A proline flanked by two cysteines marked the site on this target, an ArsR family transcriptional regulator from the PVC group. The binder was a nanobody.

Target sequence: MLKYDRNCCKREAEVFKALGHPTRLWIVQQLADGEHCVCEFVEAVGADFSTISKHLSVLKQAGVIEDDKRGKSVYYRLACPCVLAMLDCVSKR

Starting nanobody: QVQLVESGGGLVQAGGSLRLSCAASGFTYDVIIVWWYRQAPGKEREWVAAISMRRGYTWYADSVKGRFTISRDNAKNTVYLQMNSLKPEDTAVYYCNVYERLRGGRIQSYWGQGTQVTVSA

Predicted complex (target, then binder):
């Protein structure tokens, strides 16, 4: 008999929700070579700072990325490169 | 033609060390990140360590942190996995997985054929 656990998979679902946006998926792929600052994403995407900062916050709250404050700048990096494996799998279908 | 050649596997006693190598060639675009994965009999393949090729930033799975060290030699387009303090639970086929960044920022990966590591009690 199937038993439903309402608390099952909440952490995993938050990760998938955070990845469920094309800009955030693109951001994650850029972090494959290491770290980047907000300004690099703003320039490349062509969106305003607050829009990019919100995307980064969503990814950070889900534990997908981490920040690293260095003086005046904030750099972001992948918390775990495992998200890249997931994207690779979906891309190869 | 993309080619990945793993080497360095073998049999070692618990507490011992091995160094794996992954030599990559034939890529059209930049290789950006290289992973080591492993798969033990009856288990799912799991990631072990990764290194970004340009900046040398590293990631480790919790199960190997402090025991394994990933490094790169960009001149040889080769990545190494130094495995110290080996345990029987490290027994697996170890695979190199290389990521290439395509035009537009999308990534694509390639797998090696694997090298066997066996750690006896």
């Amino acid at each position: 008999m199937l038993k439903y656990d309402r608390n099952c998979c909440k952490r995993e679902a938050e990760v998938f929700k955070a990845l469920g946006h094309p800009t955030r998926l693109w951001i994650v792929q850029q972090l494959a070579d290491g770290e980047h600052c907000v300004c690099e994403f703003v320039e490349a995407v062509g969106a305003d700072f607050s829009t990019i900062s919100k995307h980064l916050s969503v990814l950070k709250q889900a534990g997908v990325i981490e920040d690293d404050k260095r003086g005046k700048s904030v750099y972001y990096r992948l918390a775990c490169p495992c998200v890249l494996a997931m994207l690779d799998c979906v891309s190869k279908r | 033609q993309v080619q990945l050649v793993e080497s360095g596997g073998g049999l070692v006693q618990a507490g011992g060390s091995l160094r794996l190598s992954c030599a990559a060639s034939g890529f059209t675009y930049d290789v950006i990140i290289v992973w080591w994965y492993r798969q033990a009999p009856g288990k799912e393949r799991e990631w072990v360590a990764a290194i970004s090729m340009r900046r040398g930033y590293t990631w480790y799975a919790d199960s190997v942190k402090g025991r394994f060290t990933i490094s790169r030699d960009n001149a040889k387009n080769t990545v190494y996995l130094q495995m110290n303090s080996l345990k029987p639970e490290d027994t697996a086929v170890y695979y190199c997985n290389v990521y290439e960044r395509l035009r537009g920022g999308r990534i694509q990966s390639y797998w090696g054929q694997g090298t066997q590591v066996t750690v006896s009690a």

No binding was measured here, and every structure and outcome was a prediction. Residues were numbered sequentially along each chain, not by an antibody scheme.

At the start, the binder's Trp35, Trp47, Ala50 and Trp59 surrounded that proline, Pro81. The binder's Arg54 and Arg101 formed salt bridges with target Asp33, and CDR3 stretched from target Gln29 to Lys92. Each trial made one or more swaps in the baseline, the best design up to that point.

## Trial 1: I32L/I33Y

Against the target, the I32L/I33Y form was predicted to perform worse than the baseline and was dropped. In CDR1, Ile32 had rested on target Ala32 and Ile33 on target Leu84. The variant could not be placed reliably. Tyrosine may have been too bulky for that nonpolar contact, but neither swap was tested alone.

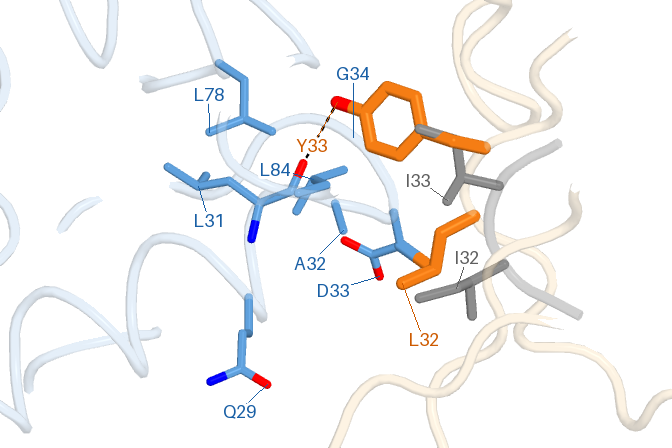
I33Y and I32L near target Ala32, Asp33 and Leu84, with old side chains gray, new ones orange and target residues blue. These views use one predicted model apiece and draw its polar contacts as dashes; the description keeps to bonds found in a majority of the models.

## Trial 2: A50Y/S52L/S109N

A50Y/S52L/S109N was a computed regression from the baseline, which stood. In CDR2, Ala50 had touched target Pro81 and Ser52 target Asp33, while Ser109 in CDR3 had hydrogen-bonded to target Asp88 and Lys92. Every swap enlarged a small interface residue, so crowding was plausible, although no dependable arrangement emerged to show it.

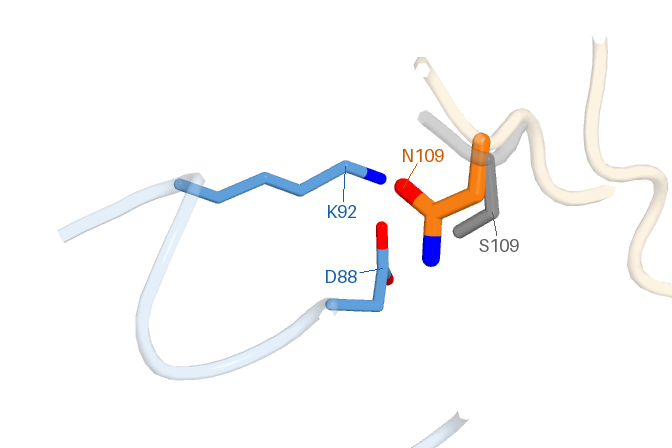
S109N beside target Asp88 and Lys92, with the variant laid onto the earlier design's pose.

## Trial 3: Y57I/I107L

The Y57I/I107L variant was expected to bind more strongly and became the baseline. Position 57 in CDR2 traded its contact with target Arg77 for one with Gly34. In CDR3, Leu107 preserved the backbone hydrogen bond to target Gln29 and the packing against Gln29 and Leu84.

Elsewhere, binder Ile33 reached target Ala32, binder Ser52 hydrogen-bonded to the backbone of target Asp33, and binder Arg55 formed a salt bridge with target Glu40. Losing the tyrosine ring may have let CDR2 settle closer, though credit belonged to the pair.

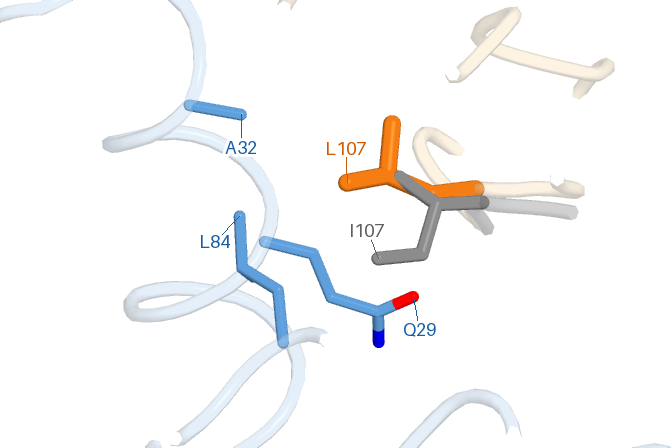
I107L beside target Gln29, Ala32 and Leu84.

## Trial 4: S52K

With S52K, predicted binding suffered severely, and serine stayed. This small CDR2 residue had fitted against target Asp33 and bonded to its backbone. Lysine offered a complementary charge, yet the complex lost any well-defined arrangement, suggesting that space mattered more here than charge.

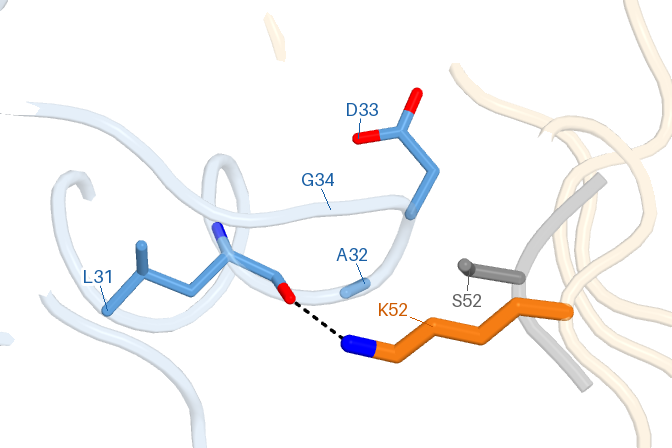
S52K beside target Leu31, Ala32, Asp33 and Gly34.

## Trial 5: I32V/R55K/I57T

The I32V/R55K/I57T variant was modelled to bind about as well as the baseline and was not adopted. The binder's shorter Val32 only grazed target Ala32 and Asp33. In CDR2, Lys55 lost the salt bridge to target Glu40 but still bonded to the backbone of Glu35, and Thr57 still lay against target Gly34. Binder Trp59 added packing against target Leu78. These changes were apparently minor or offset one another.

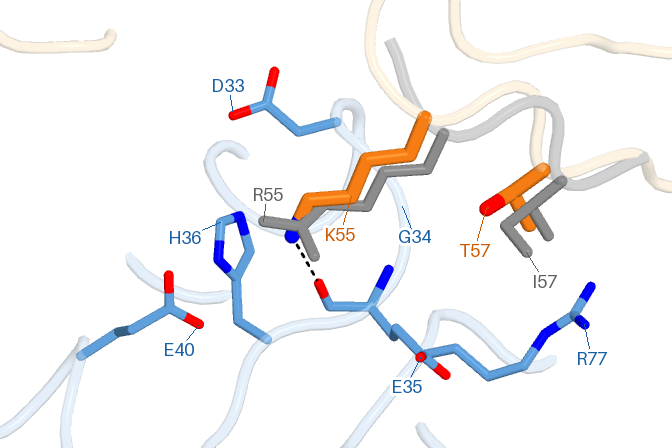
R55K and I57T near target Asp33, Gly34, Glu35 and Glu40.

## Trial 6: I32Q/S52T

The I32Q/S52T form performed far worse than the baseline in the prediction and was discarded. No trustworthy complex was obtained. Glutamine put a polar group where binder Ile32 had met target Ala32, and threonine added a methyl branch beside target Asp33. Either could have spoiled the fit.

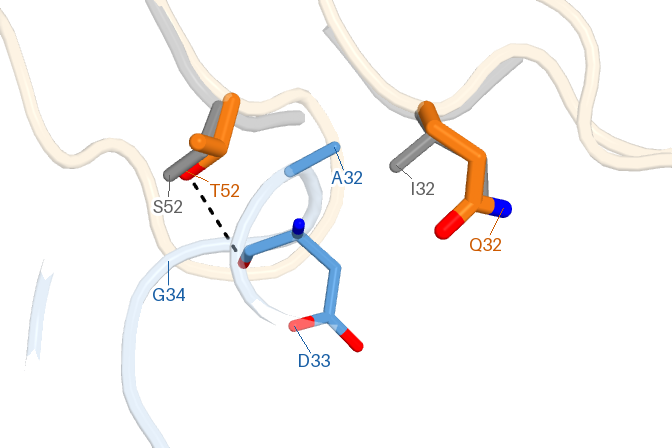
S52T and I32Q beside target Ala32, Asp33 and Gly34.

## Trial 7: R101N

R101N was a predicted step back from the baseline, so arginine remained. From CDR3, Arg101 had hydrogen-bonded to target Gln30 and the backbone of Gln29 while pairing with Asp33. Short, neutral asparagine held no lasting contact. Binder Tyr99 gained bonds to the backbone of target Leu84 and Ala85, but other CDR3 bonds to target Trp26, Ser91 and Lys92 disappeared, suggesting that arginine also positioned the loop.

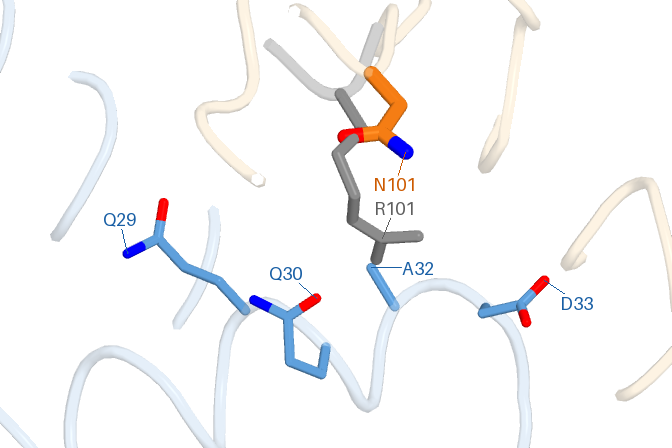
R101N beside target Gln29, Gln30, Ala32 and Asp33.

## Trial 8: R55K/Q108T/S109G

Stronger binding was expected of R55K/Q108T/S109G, which became the baseline. In CDR3, Gln108 had only brushed target Asp88, whereas Thr108 hydrogen-bonded to target Lys92. Binder Gly109 gave up serine's side-chain bonds but held target Asp88 and Lys92 through its backbone. In CDR2, Lys55 kept only the bond to the backbone of target Glu35, losing the Glu40 salt bridge.

Binder Trp59 also reached target Gly34, and binder Tyr99 bonded to the backbone of target Ala85. Glycine's flexibility may have eased the fit along the helix, but no swap was isolated.

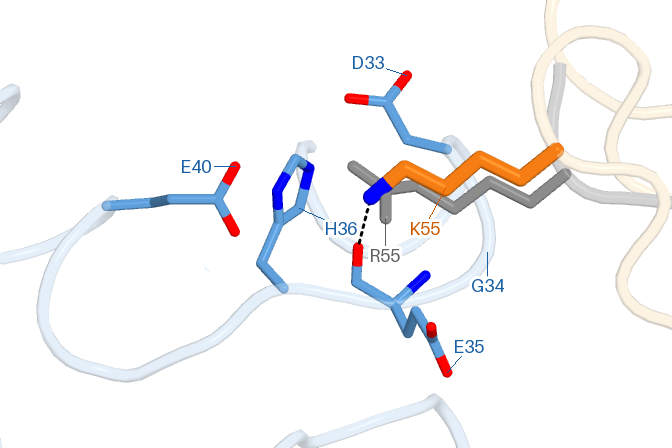
R55K near target Asp33, Glu35 and Glu40.

## Trial 9: S52Y/R54K

With S52Y/R54K, computed binding suffered greatly, and the baseline held. Both original CDR2 residues had engaged target Asp33, serine at its backbone and arginine through a salt bridge. The variant found no convincing position. Since lysine conserved the charge, the bulky tyrosine was the likelier cause, though this remained unproven.

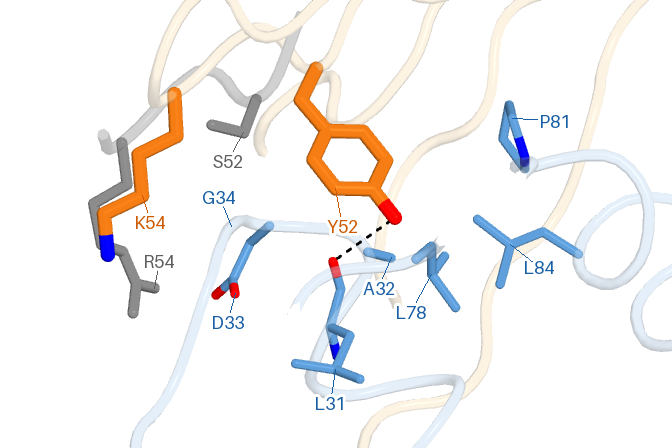
S52Y and R54K near target Ala32, Asp33, Gly34 and Pro81.

## Trial 10: R106D

The R106D variant was predicted to bind the target worse and was set aside. Arg106 in CDR3 had merely skimmed target Gln29 and Ser91, and aspartate still skimmed Gln29. The main losses lay elsewhere: binder Ile33 left target Ala32, and binder Tyr99 and Arg101 lost their bonds to the target backbone. A negative charge may have been unwelcome at a site containing Asp33 and Asp88.

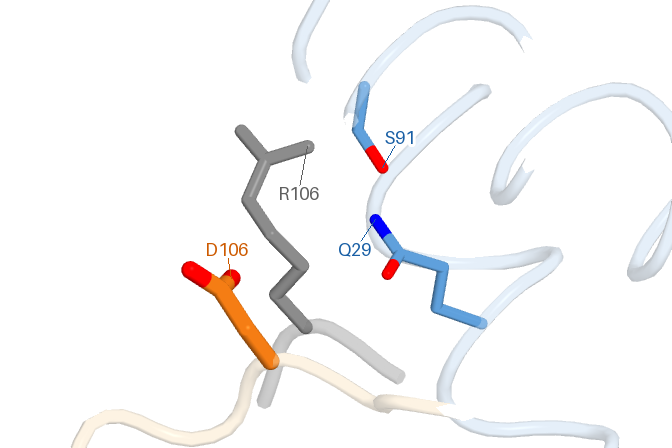
R106D beside target Gln29 and Ser91.

## Trial 11: Y99H

The Y99H form was computed to perform on a par with the baseline, and tyrosine was retained. Histidine at this CDR3 position still lay against target Leu84 and Asp88, although the bond to the backbone of Ala85 vanished and binder Trp59 left target Gly34. A ring at position 99 seemed to matter more than that hydrogen bond.

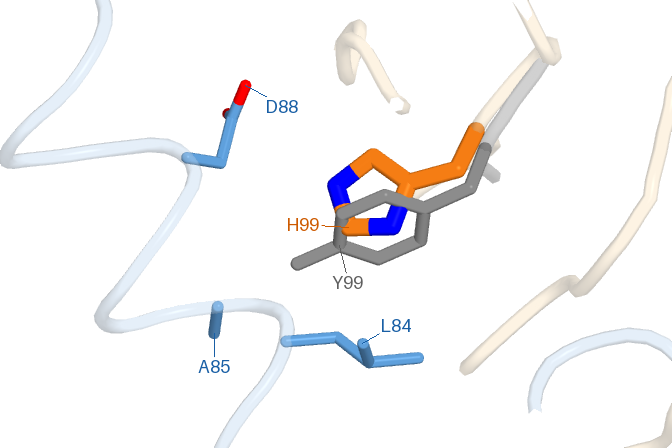
Y99H beside target Leu84, Ala85 and Asp88.

## Trial 12: W35M

W35M was a large predicted improvement and became the baseline. Trp35 in CDR1 had rested against target Pro81, whereas methionine reached both Pro81 and Leu84. Binder Ile33 now met target Pro81 too, and framework Trp47 met target Cys82. A slim, flexible nonpolar chain probably followed this hydrophobic patch better than a rigid indole and let its neighbours close in.

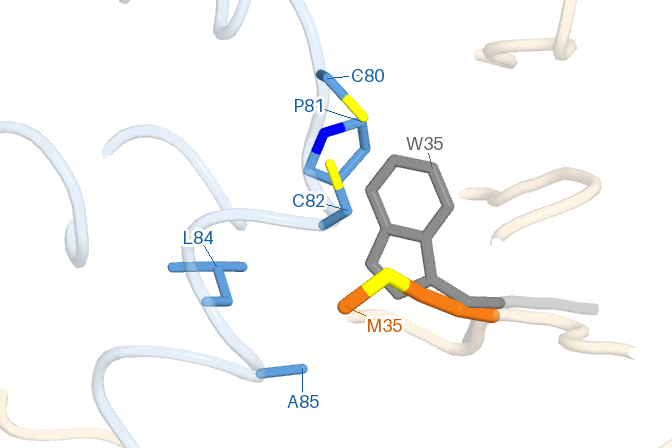
W35M near target Cys80, Pro81, Cys82 and Leu84.

## Trial 13: S52N/W59D

The S52N/W59D variant was expected to bind more weakly than the baseline and was not kept. In CDR2, Asn52 touched target Asp33 and Gly34 but lacked serine's hydrogen bond. Binder Trp59 had covered target Gly34 and Pro81 and bonded to the backbone of Leu78, while aspartate hardly reached that surface. Binder Lys55 gained a salt bridge with target Glu35, but packing around target Cys80 and Pro81 thinned.

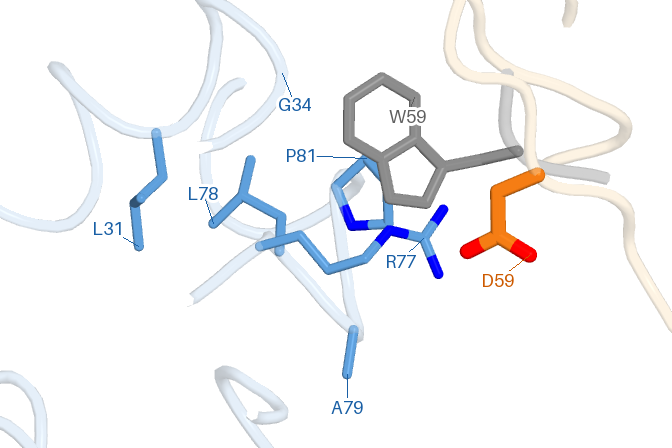
W59D near target Gly34, Arg77, Leu78, Ala79 and Pro81.

## Trial 14: W59V

With W59V, modelled binding suffered, so tryptophan stayed. Valine kept this CDR2 position in touch with target Pro81 but lost Gly34 and the bond to the Leu78 backbone. New packing between binder Ile57 and target Glu35 did not compensate. Nonpolar character alone seemed insufficient, since the indole also supplied reach and an NH donor.

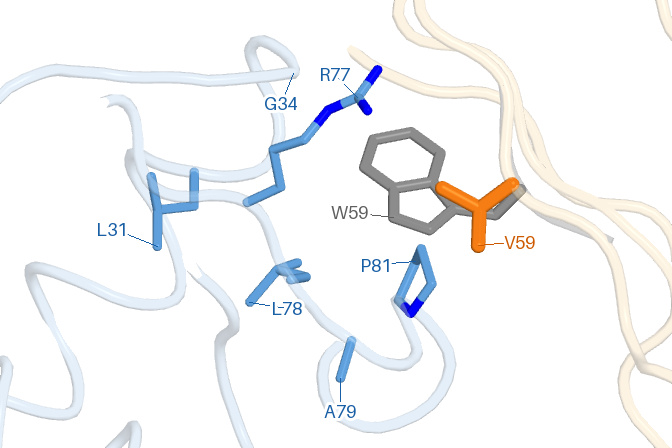
W59V near target Gly34, Leu78 and Pro81.

## Trial 15: K55H/R106S

The K55H/R106S variant was predicted to bind about as well, leaving the baseline unchanged. In CDR2, His55 kept the bond to the backbone of target Glu35, added bonding to that of Asp33, and packed along this stretch. Binder Ile57 gained target Arg77 as binder Trp59 lost target Gly34, so richer local contacts brought no net benefit. In CDR3, Ser106 only grazed target Gln29, as arginine had, hinting that a positive charge was dispensable there.

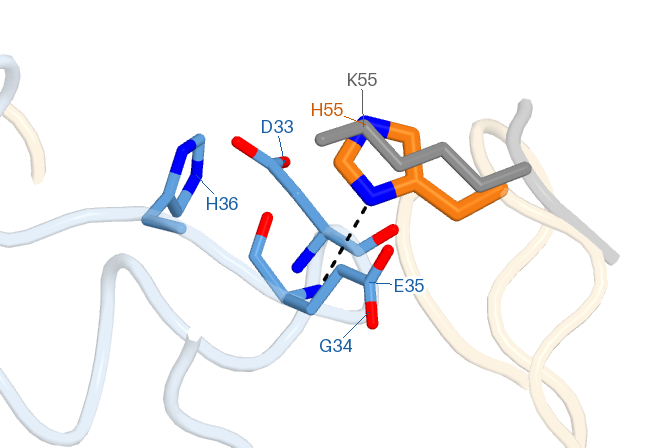
K55H beside target Asp33, Gly34, Glu35 and His36.

## Trial 16: Y99I/R101K/G104F

The Y99I/R101K/G104F form was modelled to perform far worse than the baseline and was rejected. Within CDR3, Ile99 lost tyrosine's hold on target Leu84, Ala85 and Asp88, and Phe104 lost glycine's backbone bond to target Trp26. Binder Lys101, despite its charge, made no salt bridge with target Asp33 and scarcely met Gln30. Binder Ile33, Met35 and Gly105 also shed contacts, and the damage could not be assigned to one swap.

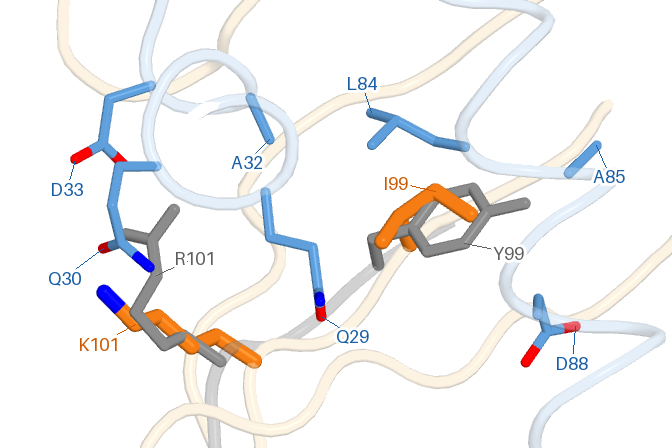
R101K and Y99I near target Gln30, Asp33, Leu84 and Asp88.

## Trial 17: S52F/R101W/L107Y

S52F/R101W/L107Y was a steep computed regression, and the baseline stood. Aromatic rings replaced binder Ser52 and Arg101, both partners of target Asp33, and binder Leu107, which had lain against target Gln29 and Leu84. The placement was too uncertain to interpret, though crowding and lost polar bonds were plausible causes.

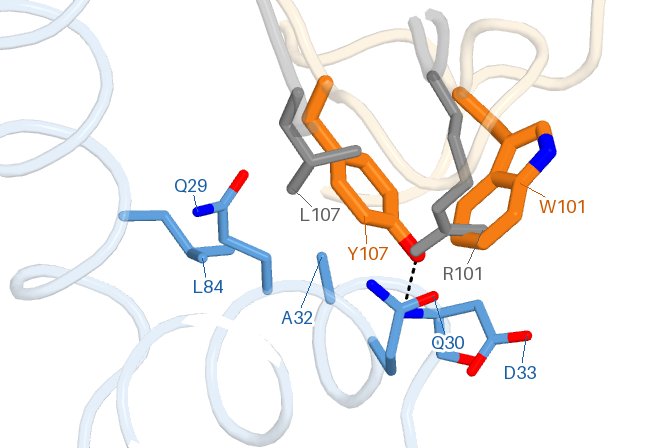
L107Y and R101W near target Gln29, Gln30, Asp33 and Leu84.

## The resulting design

The best design came from trial 12 and carried W35M/R55K/Y57I/I107L/Q108T/S109G. It was predicted to bind far better than the start, with a confidently modelled interface.

Final nanobody: QVQLVESGGGLVQAGGSLRLSCAASGFTYDVIIVMWYRQAPGKEREWVAAISMRKGITWYADSVKGRFTISRDNAKNTVYLQMNSLKPEDTAVYYCNVYERLRGGRLTGYWGQGTQVTVSA

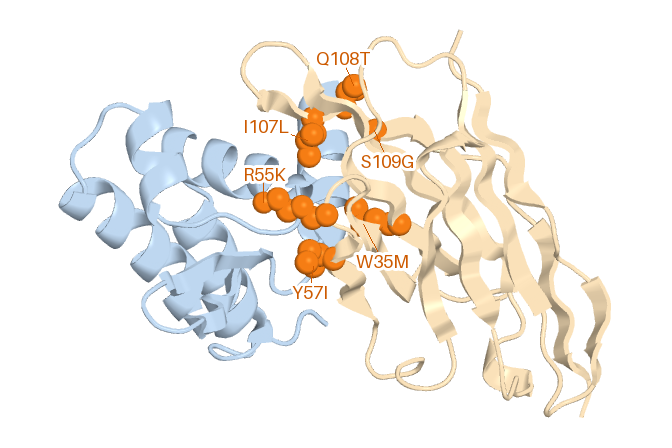
The whole final complex, with the target pale blue, the binder pale orange and side chains that differ from the start as orange spheres.

The predictions favored close nonpolar packing over target Pro81 and Leu84, supplied by binder Ile33, Met35, Trp47, Ala50, Trp59 and Leu107. Flexible methionine suited position 35, whereas position 59 did best with tryptophan, which could both pack and donate a hydrogen bond. Around target Asp33, they favored a small serine at binder position 52 and a long, hydrogen-bonding arginine at 101. Along the target helix bearing Asp88 and Lys92, a ring at binder position 99 served well, as did Thr108 with Gly109. Binder position 55 tolerated several side chains that reached the backbone of target Glu35.

The predictions argued against shortening binder Arg101, shrinking Trp59 or placing an acid at position 106. Every variant that enlarged binder Ser52 also fared worse, although only lysine was tested there alone.